User: The target is a zinc finger Ogr/Delta-type domain-containing protein from Sphingobacteriaceae.

Target sequence: MTYNIQPEFDCRACVKCGQRPVVEQVKKLYKIKCLNKDCNNAVGGTILNFLKWNELNKPRENTNRKEDNDAIKRTA

Starting nanobody, numbered sequentially along the chain: QVQLVESGGGLVQAGGSLTLSCVASGRTSGLAFVGWFRQAPGKEREFVAAIIWVIGITNYADSVKGRFTISRDDAKNTVYLQMNSLKPEETAVYYCAAAQSYGSPDSEEYVDYWGQGTQVTVSS

Reply: The structures and binding effects here all come from computation, not measurement.

User: The first step puts arginine in place of the nanobody's Ile55 and Tyr102. How does this variant bind compared with the start?

Reply: It is predicted to bind more weakly. The replacements add positive charge to CDR2 and CDR3, two of the binding loops, but neither design has a reliable pose, so contacts offer no explanation. The start remains the current lead.

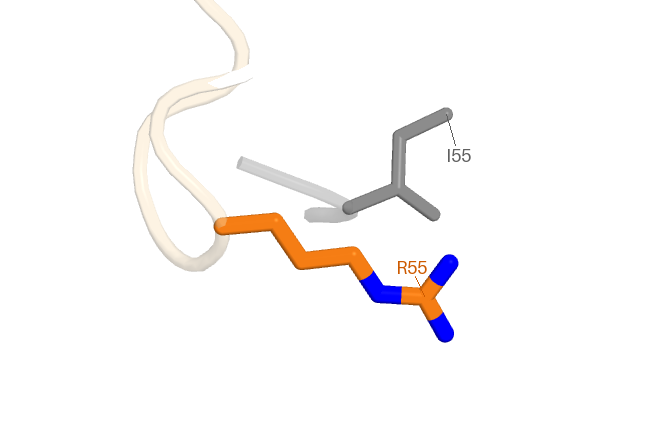
Arginine in place of Ile55, with the old binder laid onto the new pose and no target residue near enough to draw; close-ups show old side chains gray, new ones orange and target residues blue. Throughout, dashed lines are the polar contacts of just the one model drawn; the description keeps to bonds found in a majority of the models.

User: How would leucine in place of Val54 and Gln100, with valine in place of Tyr102, change engagement?

Reply: They weaken predicted engagement. These hydrophobic replacements in CDR2 and CDR3 leave the pose uncertain, and their effects cannot be separated.

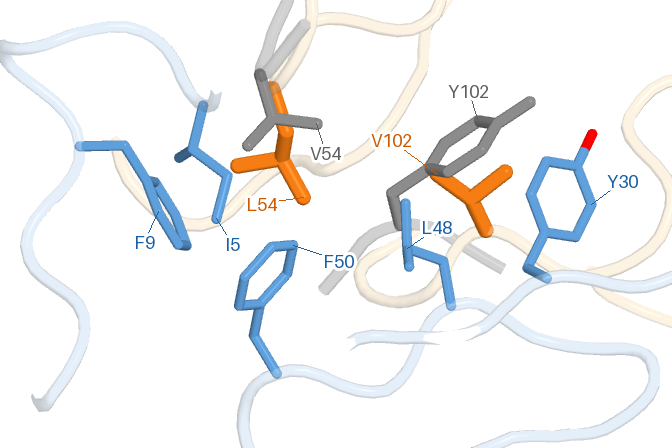
Leucine at 54 and valine at 102, with target Ile5, Phe9, Tyr30, Leu48 and Phe50.

User: Is arginine in place of Ile52 likely to make the binder stickier?

Reply: No, it is predicted to be less sticky. A branched hydrocarbon in CDR2 becomes long and charged, but no dependable pose shows why that matters.

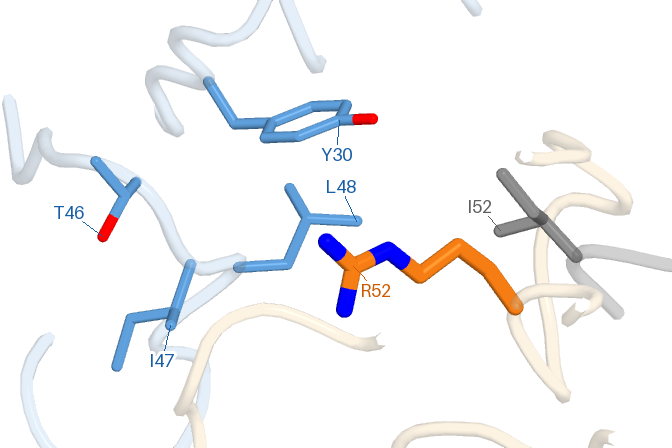
Arginine in place of Ile52, with target Tyr30, Thr46, Ile47 and Leu48.

User: Is phenylalanine in place of Ile57 a help, a hindrance or neither?

Reply: Neither, really, as predicted binding is about the same. This CDR2 position stays hydrophobic and the pose stays unresolved. The start is still the current lead.

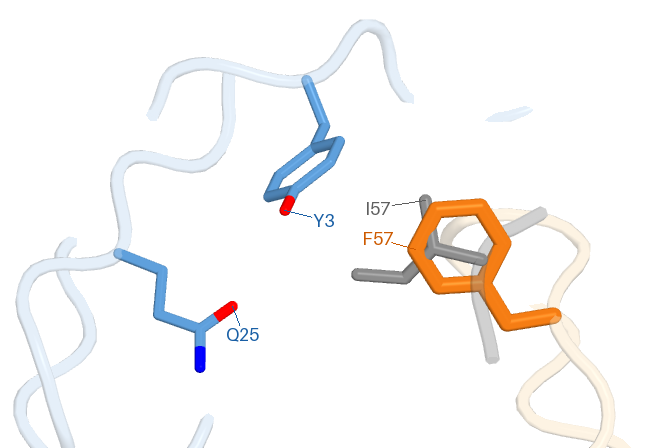
Phenylalanine in place of Ile57, with target Tyr3 and Gln25.

User: Take glutamate in place of Gly56, aspartate in place of Gly103 and phenylalanine in place of Tyr110. Is the effect on affinity positive, negative or null?

Reply: Negative, by prediction. Two flexible loop glycines become acidic and a CDR3 ring loses its hydroxyl, but there are no trustworthy contacts to interpret.

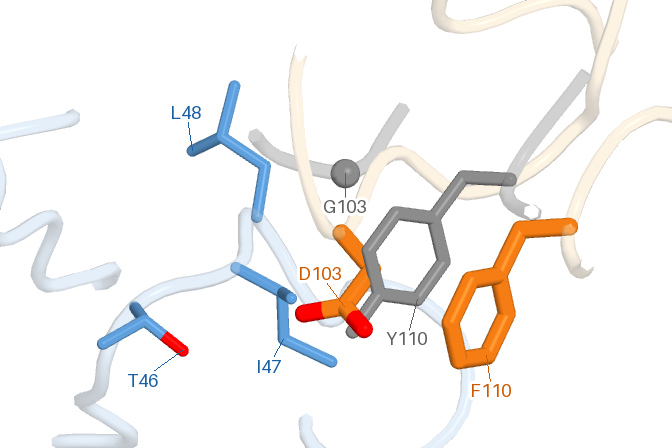
Aspartate at 103 and phenylalanine at 110, with target Thr46, Ile47 and Leu48.

User: Does glutamine in place of Val54 reduce affinity?

Reply: Yes, computed affinity decreases. This CDR2 position may prefer a nonpolar side chain, though that is a guess while the pose is uncertain.

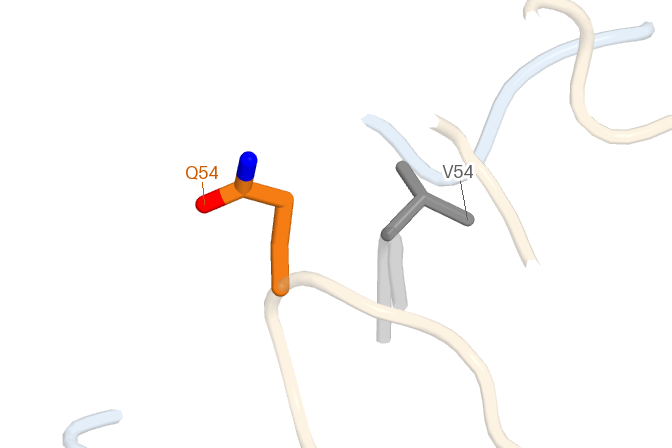
Glutamine in place of Val54, with the old binder laid onto the new pose and no target residue near enough to draw.

User: How does binding compare with phenylalanine in place of Ile55 and Tyr102, plus tyrosine in place of Gly56?

Reply: The variant is expected to bind more weakly than the start. Extra aromatic bulk in CDR2, with a hydroxyl removed from CDR3, yields no settled pose, so the cause is unclear.

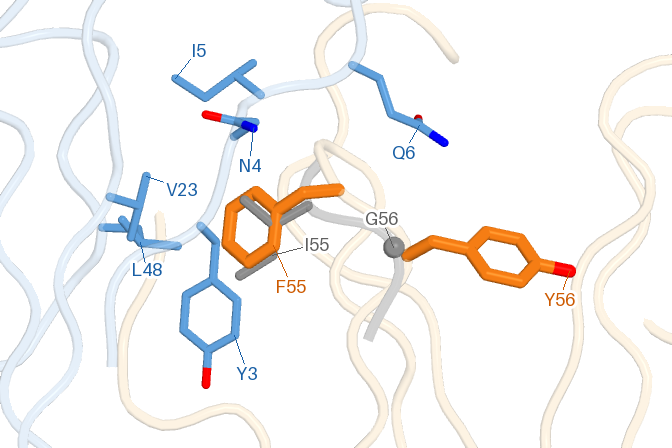
Phenylalanine at 55 and tyrosine at 56, with target Tyr3, Asn4, Ile5, Gln6, Val23 and Leu48.

User: How would methionine in place of Gly30, asparagine in place of Gly56 and leucine in place of Ser101 change engagement?

Reply: They greatly strengthen predicted engagement, and a credible pose appears. Met30 in CDR1 brushes the target's Phe9 and Asp10, Asn56 in CDR2 rests against its Gln6, and Leu101 in CDR3 meets its Asn49 and Leu51. Larger side chains plausibly give all three loops a foothold, though this step cannot divide the credit. All three replacements enter the current lead.

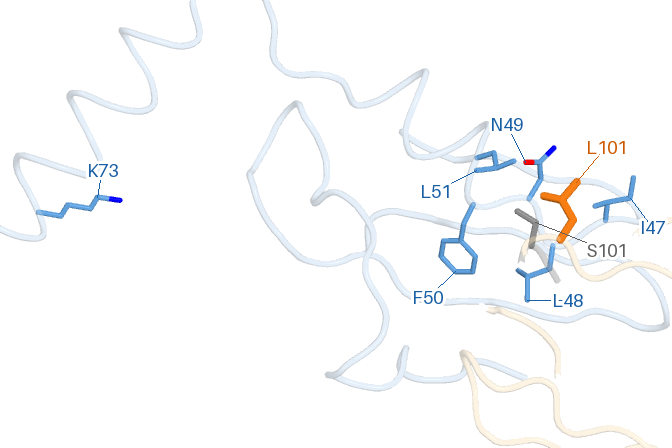
Leucine in place of Ser101, with target Ile47, Leu48, Asn49, Phe50 and Leu51.

User: Is asparagine in place of Tyr110 likely to make it stickier?

Reply: No, the prediction is less sticky. The tyrosine in CDR3 lies against the target's Ile47, whereas asparagine makes no lasting contact. A short, polar amide is probably a poor substitute for a ring covering that hydrocarbon.

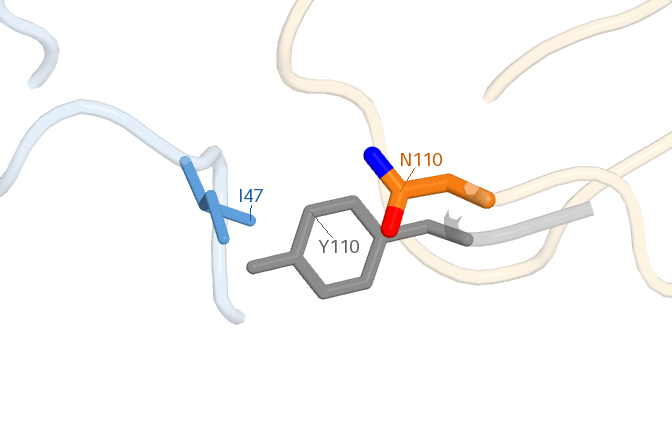
Asparagine in place of Tyr110, with target Ile47.

User: What is the verdict on arginine in place of Gly103?

Reply: A predicted help. The glycine in CDR3 only grazes the target's Thr46 and Ile47, while arginine packs against Ile47. Its long hydrocarbon stem probably supplies surface that glycine lacks. Arg103 joins the current lead.

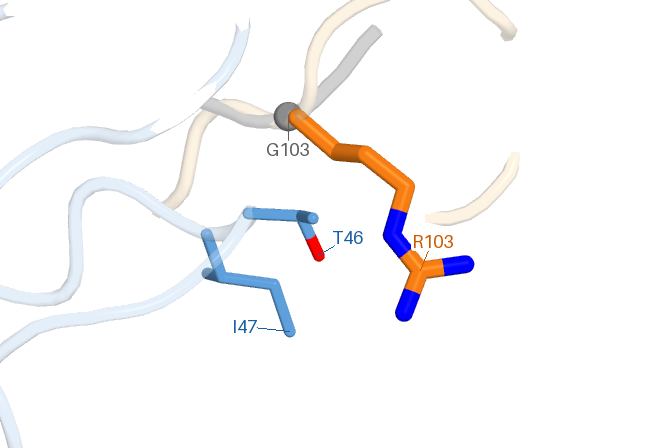
Arginine in place of Gly103, with target Thr46 and Ile47.

User: Is the effect of glycine back in place of Met30 positive, negative or null?

Reply: Strongly negative in the prediction. Methionine lightly touches the target's Phe9, Asp10 and Leu51, and glycine keeps only the touch on Phe9. The binder's Ser29 also loses its backbone hydrogen bond to target Asp10, which a new contact between binder Ile55 and target Ile5 does not offset. Met30 thus matters in its own right, perhaps by steadying CDR1, and it stays.

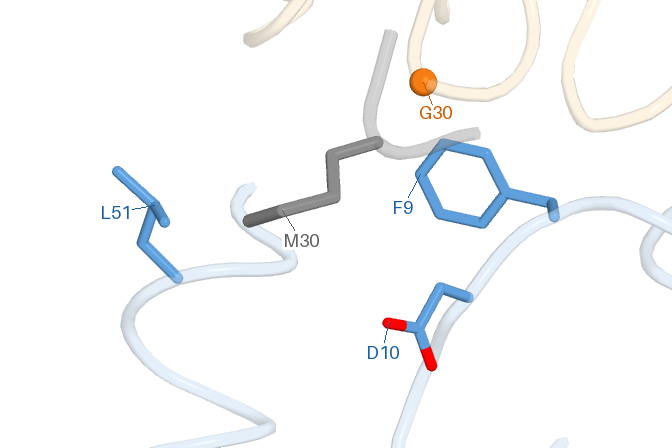
Glycine in place of Met30, with target Phe9, Asp10 and Leu51.

User: Does valine in place of Ala32, with leucine in place of Trp53, reduce affinity?

Reply: No, predicted affinity rises sharply. Alanine in CDR1 scarcely reaches the target's Phe9, but valine nestles against both Phe9 and Leu48. Leucine in CDR2 skims target Gln6, as tryptophan does, and the binder's Arg103 gains packing with target Thr46. The contacts suggest valine fills a hydrophobic gap, although shedding tryptophan's bulk could also contribute. Both replacements are carried forward.

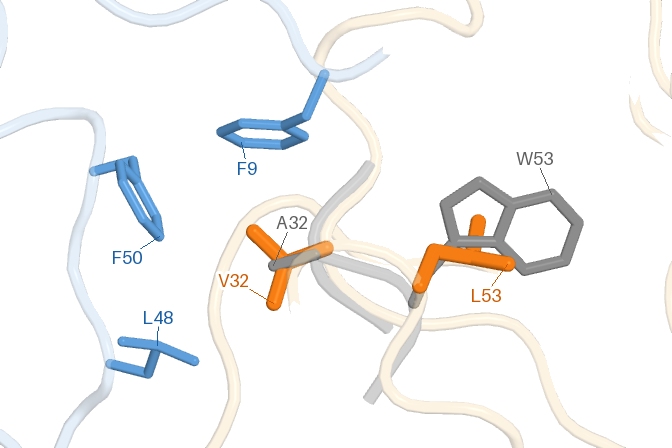
Valine at 32 and leucine at 53, with target Phe9, Leu48 and Phe50.

User: With leucine in place of Arg103 and glutamate in place of Ser104, how does binding compare with the current lead?

Reply: It is predicted to be much weaker. Arginine hydrogen-bonds to the target's Thr46 and packs against Thr46 and Ile47, while leucine keeps only the Thr46 packing. Serine's faint contacts with target Lys28, Tyr30 and Thr46 vanish with glutamate, though binder Tyr102 gains packing with target Leu48. Losing arginine's reach and hydrogen bond may be costly, but glutamate could share the blame.

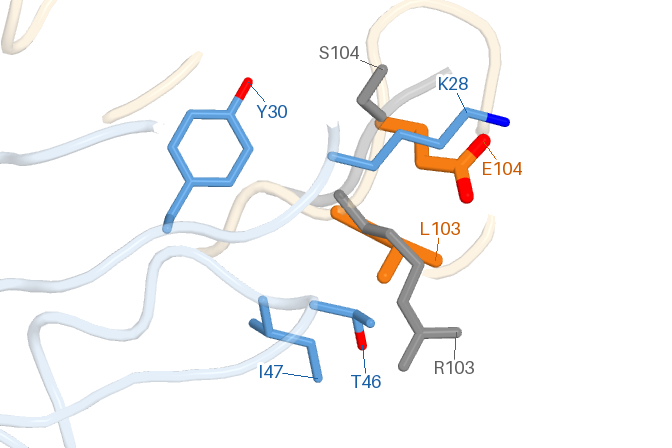
Leucine at 103 and glutamate at 104, with target Lys28, Tyr30, Thr46 and Ile47.

User: How would leucine in place of Val32 change engagement?

Reply: It greatly weakens modelled engagement. Leucine still meets the target's Phe9 but trades Leu48 for Phe50. The bond from binder Ser29 to target Asp10 disappears, as does the packing of binder Arg103 against target Thr46. The space seems sized for valine, so a longer side chain may push other contacts apart.

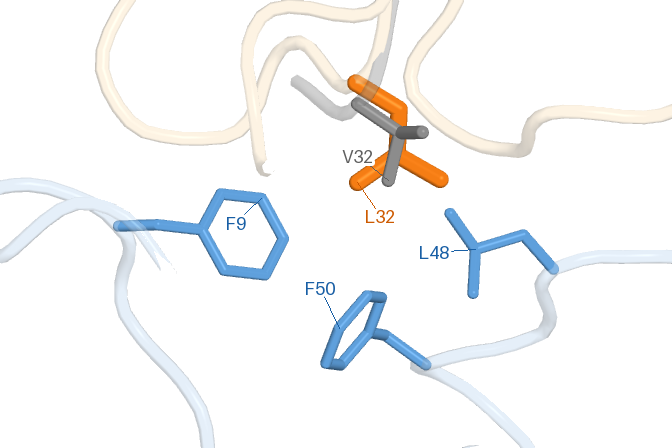
Leucine in place of Val32, with target Phe9, Leu48 and Phe50.

User: Are isoleucine in place of Val32, phenylalanine in place of Val54 and proline in place of Tyr102 likely to make it stickier?

Reply: No, it is expected to be far less sticky. The pose shifts, and isoleucine loses target Leu48 and only brushes Phe9. Phenylalanine keeps valine's packing with target Ile5, Phe9 and Phe50 and its backbone bond to Gln6, adding the target's Val23, Ile32 and Leu48. Proline lies against target Leu48, Asn49 and Phe50 but gives up tyrosine's contact with Tyr30 and backbone bond to Leu48, perhaps because it has no backbone NH.

The binder's Ile52 picks up target Tyr30, but its Ser29 bond is lost, along with the salt bridge from framework Arg72 to target Glu8. The added packing apparently cannot repay these losses, even with binder Asp74 no longer near the like-charged Glu8.

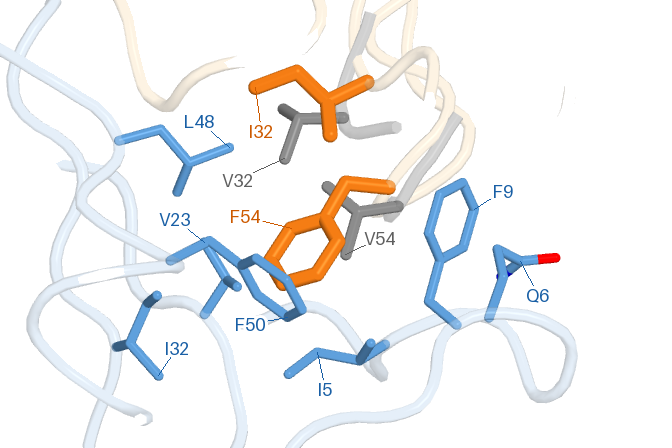
Phenylalanine at 54 and isoleucine at 32, with the target's Ile5, Gln6, Phe9, Val23, Ile32, Leu48 and Phe50.

User: Is glutamine in place of Ser29 and Tyr102, with phenylalanine in place of Ile57, a help or a hindrance?

Reply: A large predicted hindrance. Gln29 grazes target Phe9 instead of bonding to Asp10. Gln102 meets target Leu51, abandoning Tyr30 and the Leu48 backbone bond, while Phe57 sits against target Tyr3 as isoleucine does. Binder Ile52 gains target Tyr30, but the Arg72 salt bridge goes, and binder Leu101 and Arg103 lose packing with target Asn49 and Thr46, respectively. The broken backbone bonds make the glutamines likelier culprits, though neither is tested alone.

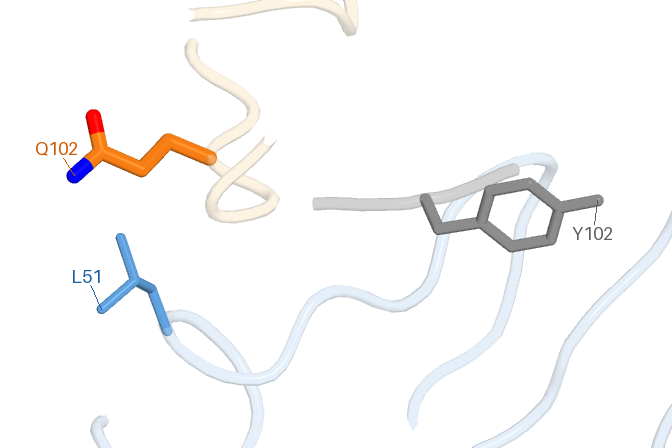
Glutamine in place of Tyr102, with target Leu51 and the old binder laid onto the new pose.

User: What effect do tryptophan in place of Leu31 and threonine in place of Ser104 have on affinity?

Reply: A negative one, as computed. Tryptophan in CDR1 touches target Phe9 as faintly as leucine does, and threonine loses serine's light contacts with target Lys28, Tyr30 and Thr46. Binder Tyr102 gains packing with target Leu48, and Arg103 gains a hydrogen bond to target Tyr30 involving backbone, so contacts do not clearly explain the decline.

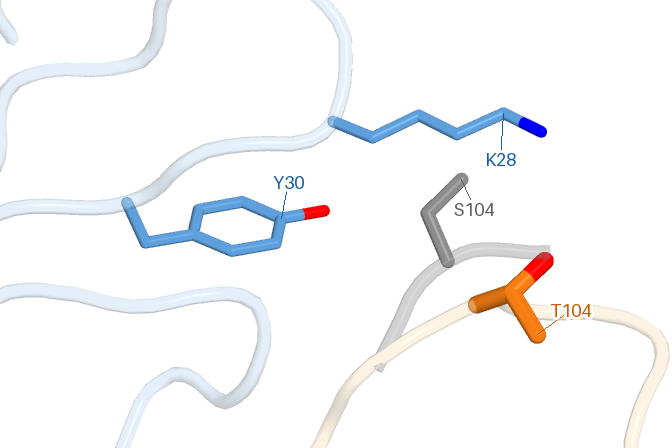
Threonine in place of Ser104, with target Lys28 and Tyr30.

User: Does leucine in place of Met30, with tyrosine in place of Gln100, reduce affinity?

Reply: No, predicted affinity holds about steady. Leucine swaps methionine's light touches for packing against target Asp10. Tyrosine rests on target Leu51, where glutamine only skims Leu48 and Leu51. Both positions may tolerate other sizeable side chains, unless the effects cancel. The current lead is unchanged.

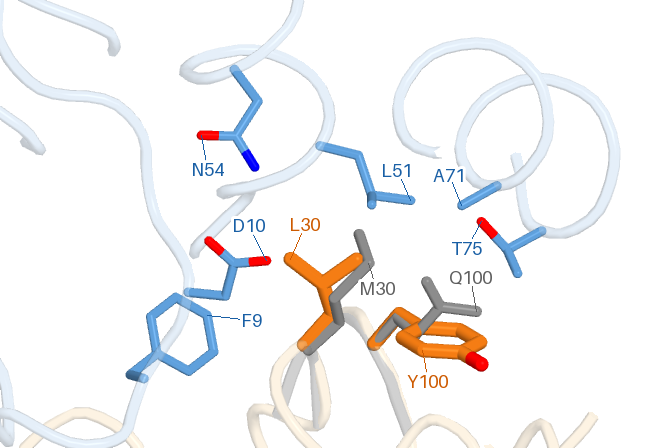
Leucine at 30 and tyrosine at 100, with target Phe9, Asp10 and Leu51 and the old binder laid onto the new pose.

User: How does the variant with isoleucine in place of Leu53 and glycine in place of Gln100 bind?

Reply: Much more weakly than the current lead, by prediction. Isoleucine grazes target Gln6 as leucine does, while glycine has no steady contact. Their neighbors suffer too, as binder Val54 loses target Ile5 and binder Leu101 loses target Leu51. Isoleucine's branching near the backbone or glycine's flexibility could be unsettling the loops.

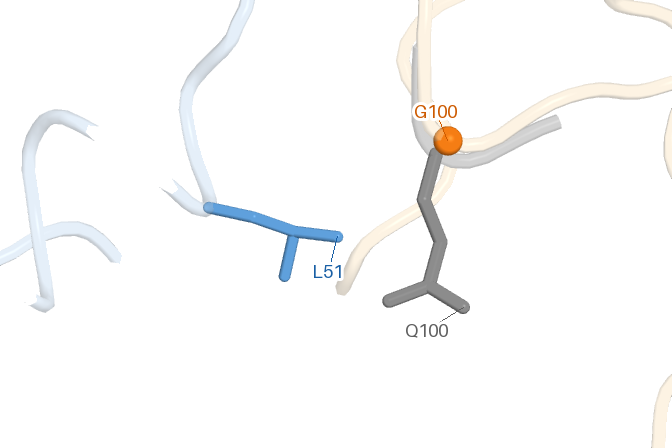
Glycine in place of Gln100, with target Leu51.

User: Which design is best overall?

Reply: The one carrying Met30, Val32, Leu53, Asn56, Leu101 and Arg103. It is predicted to bind far better than the start, with a confidently modelled interface.

Its sequence: QVQLVESGGGLVQAGGSLTLSCVASGRTSMLVFVGWFRQAPGKEREFVAAIILVINITNYADSVKGRFTISRDDAKNTVYLQMNSLKPEETAVYYCAAAQLYRSPDSEEYVDYWGQGTQVTVSS

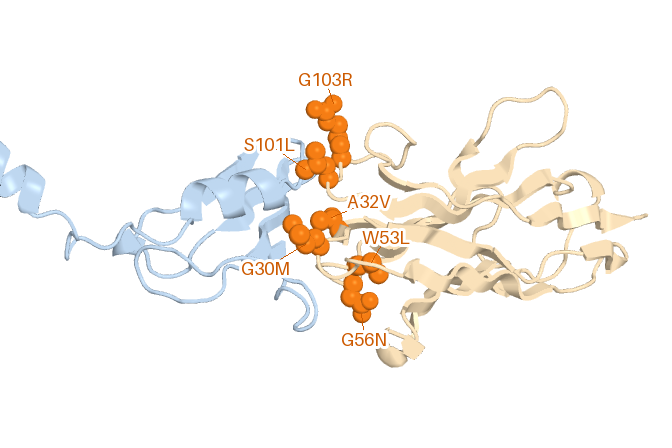
The whole final complex, with the target pale blue, the binder pale orange and side chains that differ from the start as orange spheres.

User: What does this target want from a binder?

Reply: The predictions favor closely fitted hydrophobic side chains supported by backbone hydrogen bonds. Binder Val32 and Val54 both meet target Phe9, with Val32 also reaching Leu48 and Val54 reaching Ile5 and Phe50. In CDR2, hydrophobic Ile55 and Ile57 cover target Tyr3, and polar Asn56 lies against target Gln6. Backbone bonds join binder Ser29, Val54 and Tyr102 to target Asp10, Gln6 and Leu48, respectively.

In CDR3, they favor leucine at 101 against target Ile47, Asn49 and Leu51, and aromatic rings at 102 and 110 against target Tyr30 and Ile47. Position 103 suits arginine, which can both pack and hydrogen-bond at target Thr46. Framework Arg72 supplies a positive partner for target Glu8.

They disfavor glycine at binder position 30, leucine at 32 and asparagine at 110. Combinations that replace Tyr102, enlarge Val54 or Ser104, or strip the side chain from 100 also fare poorly, though individual blame is uncertain. Above all, the predictions favor preserving the backbone bonds over adding bulk.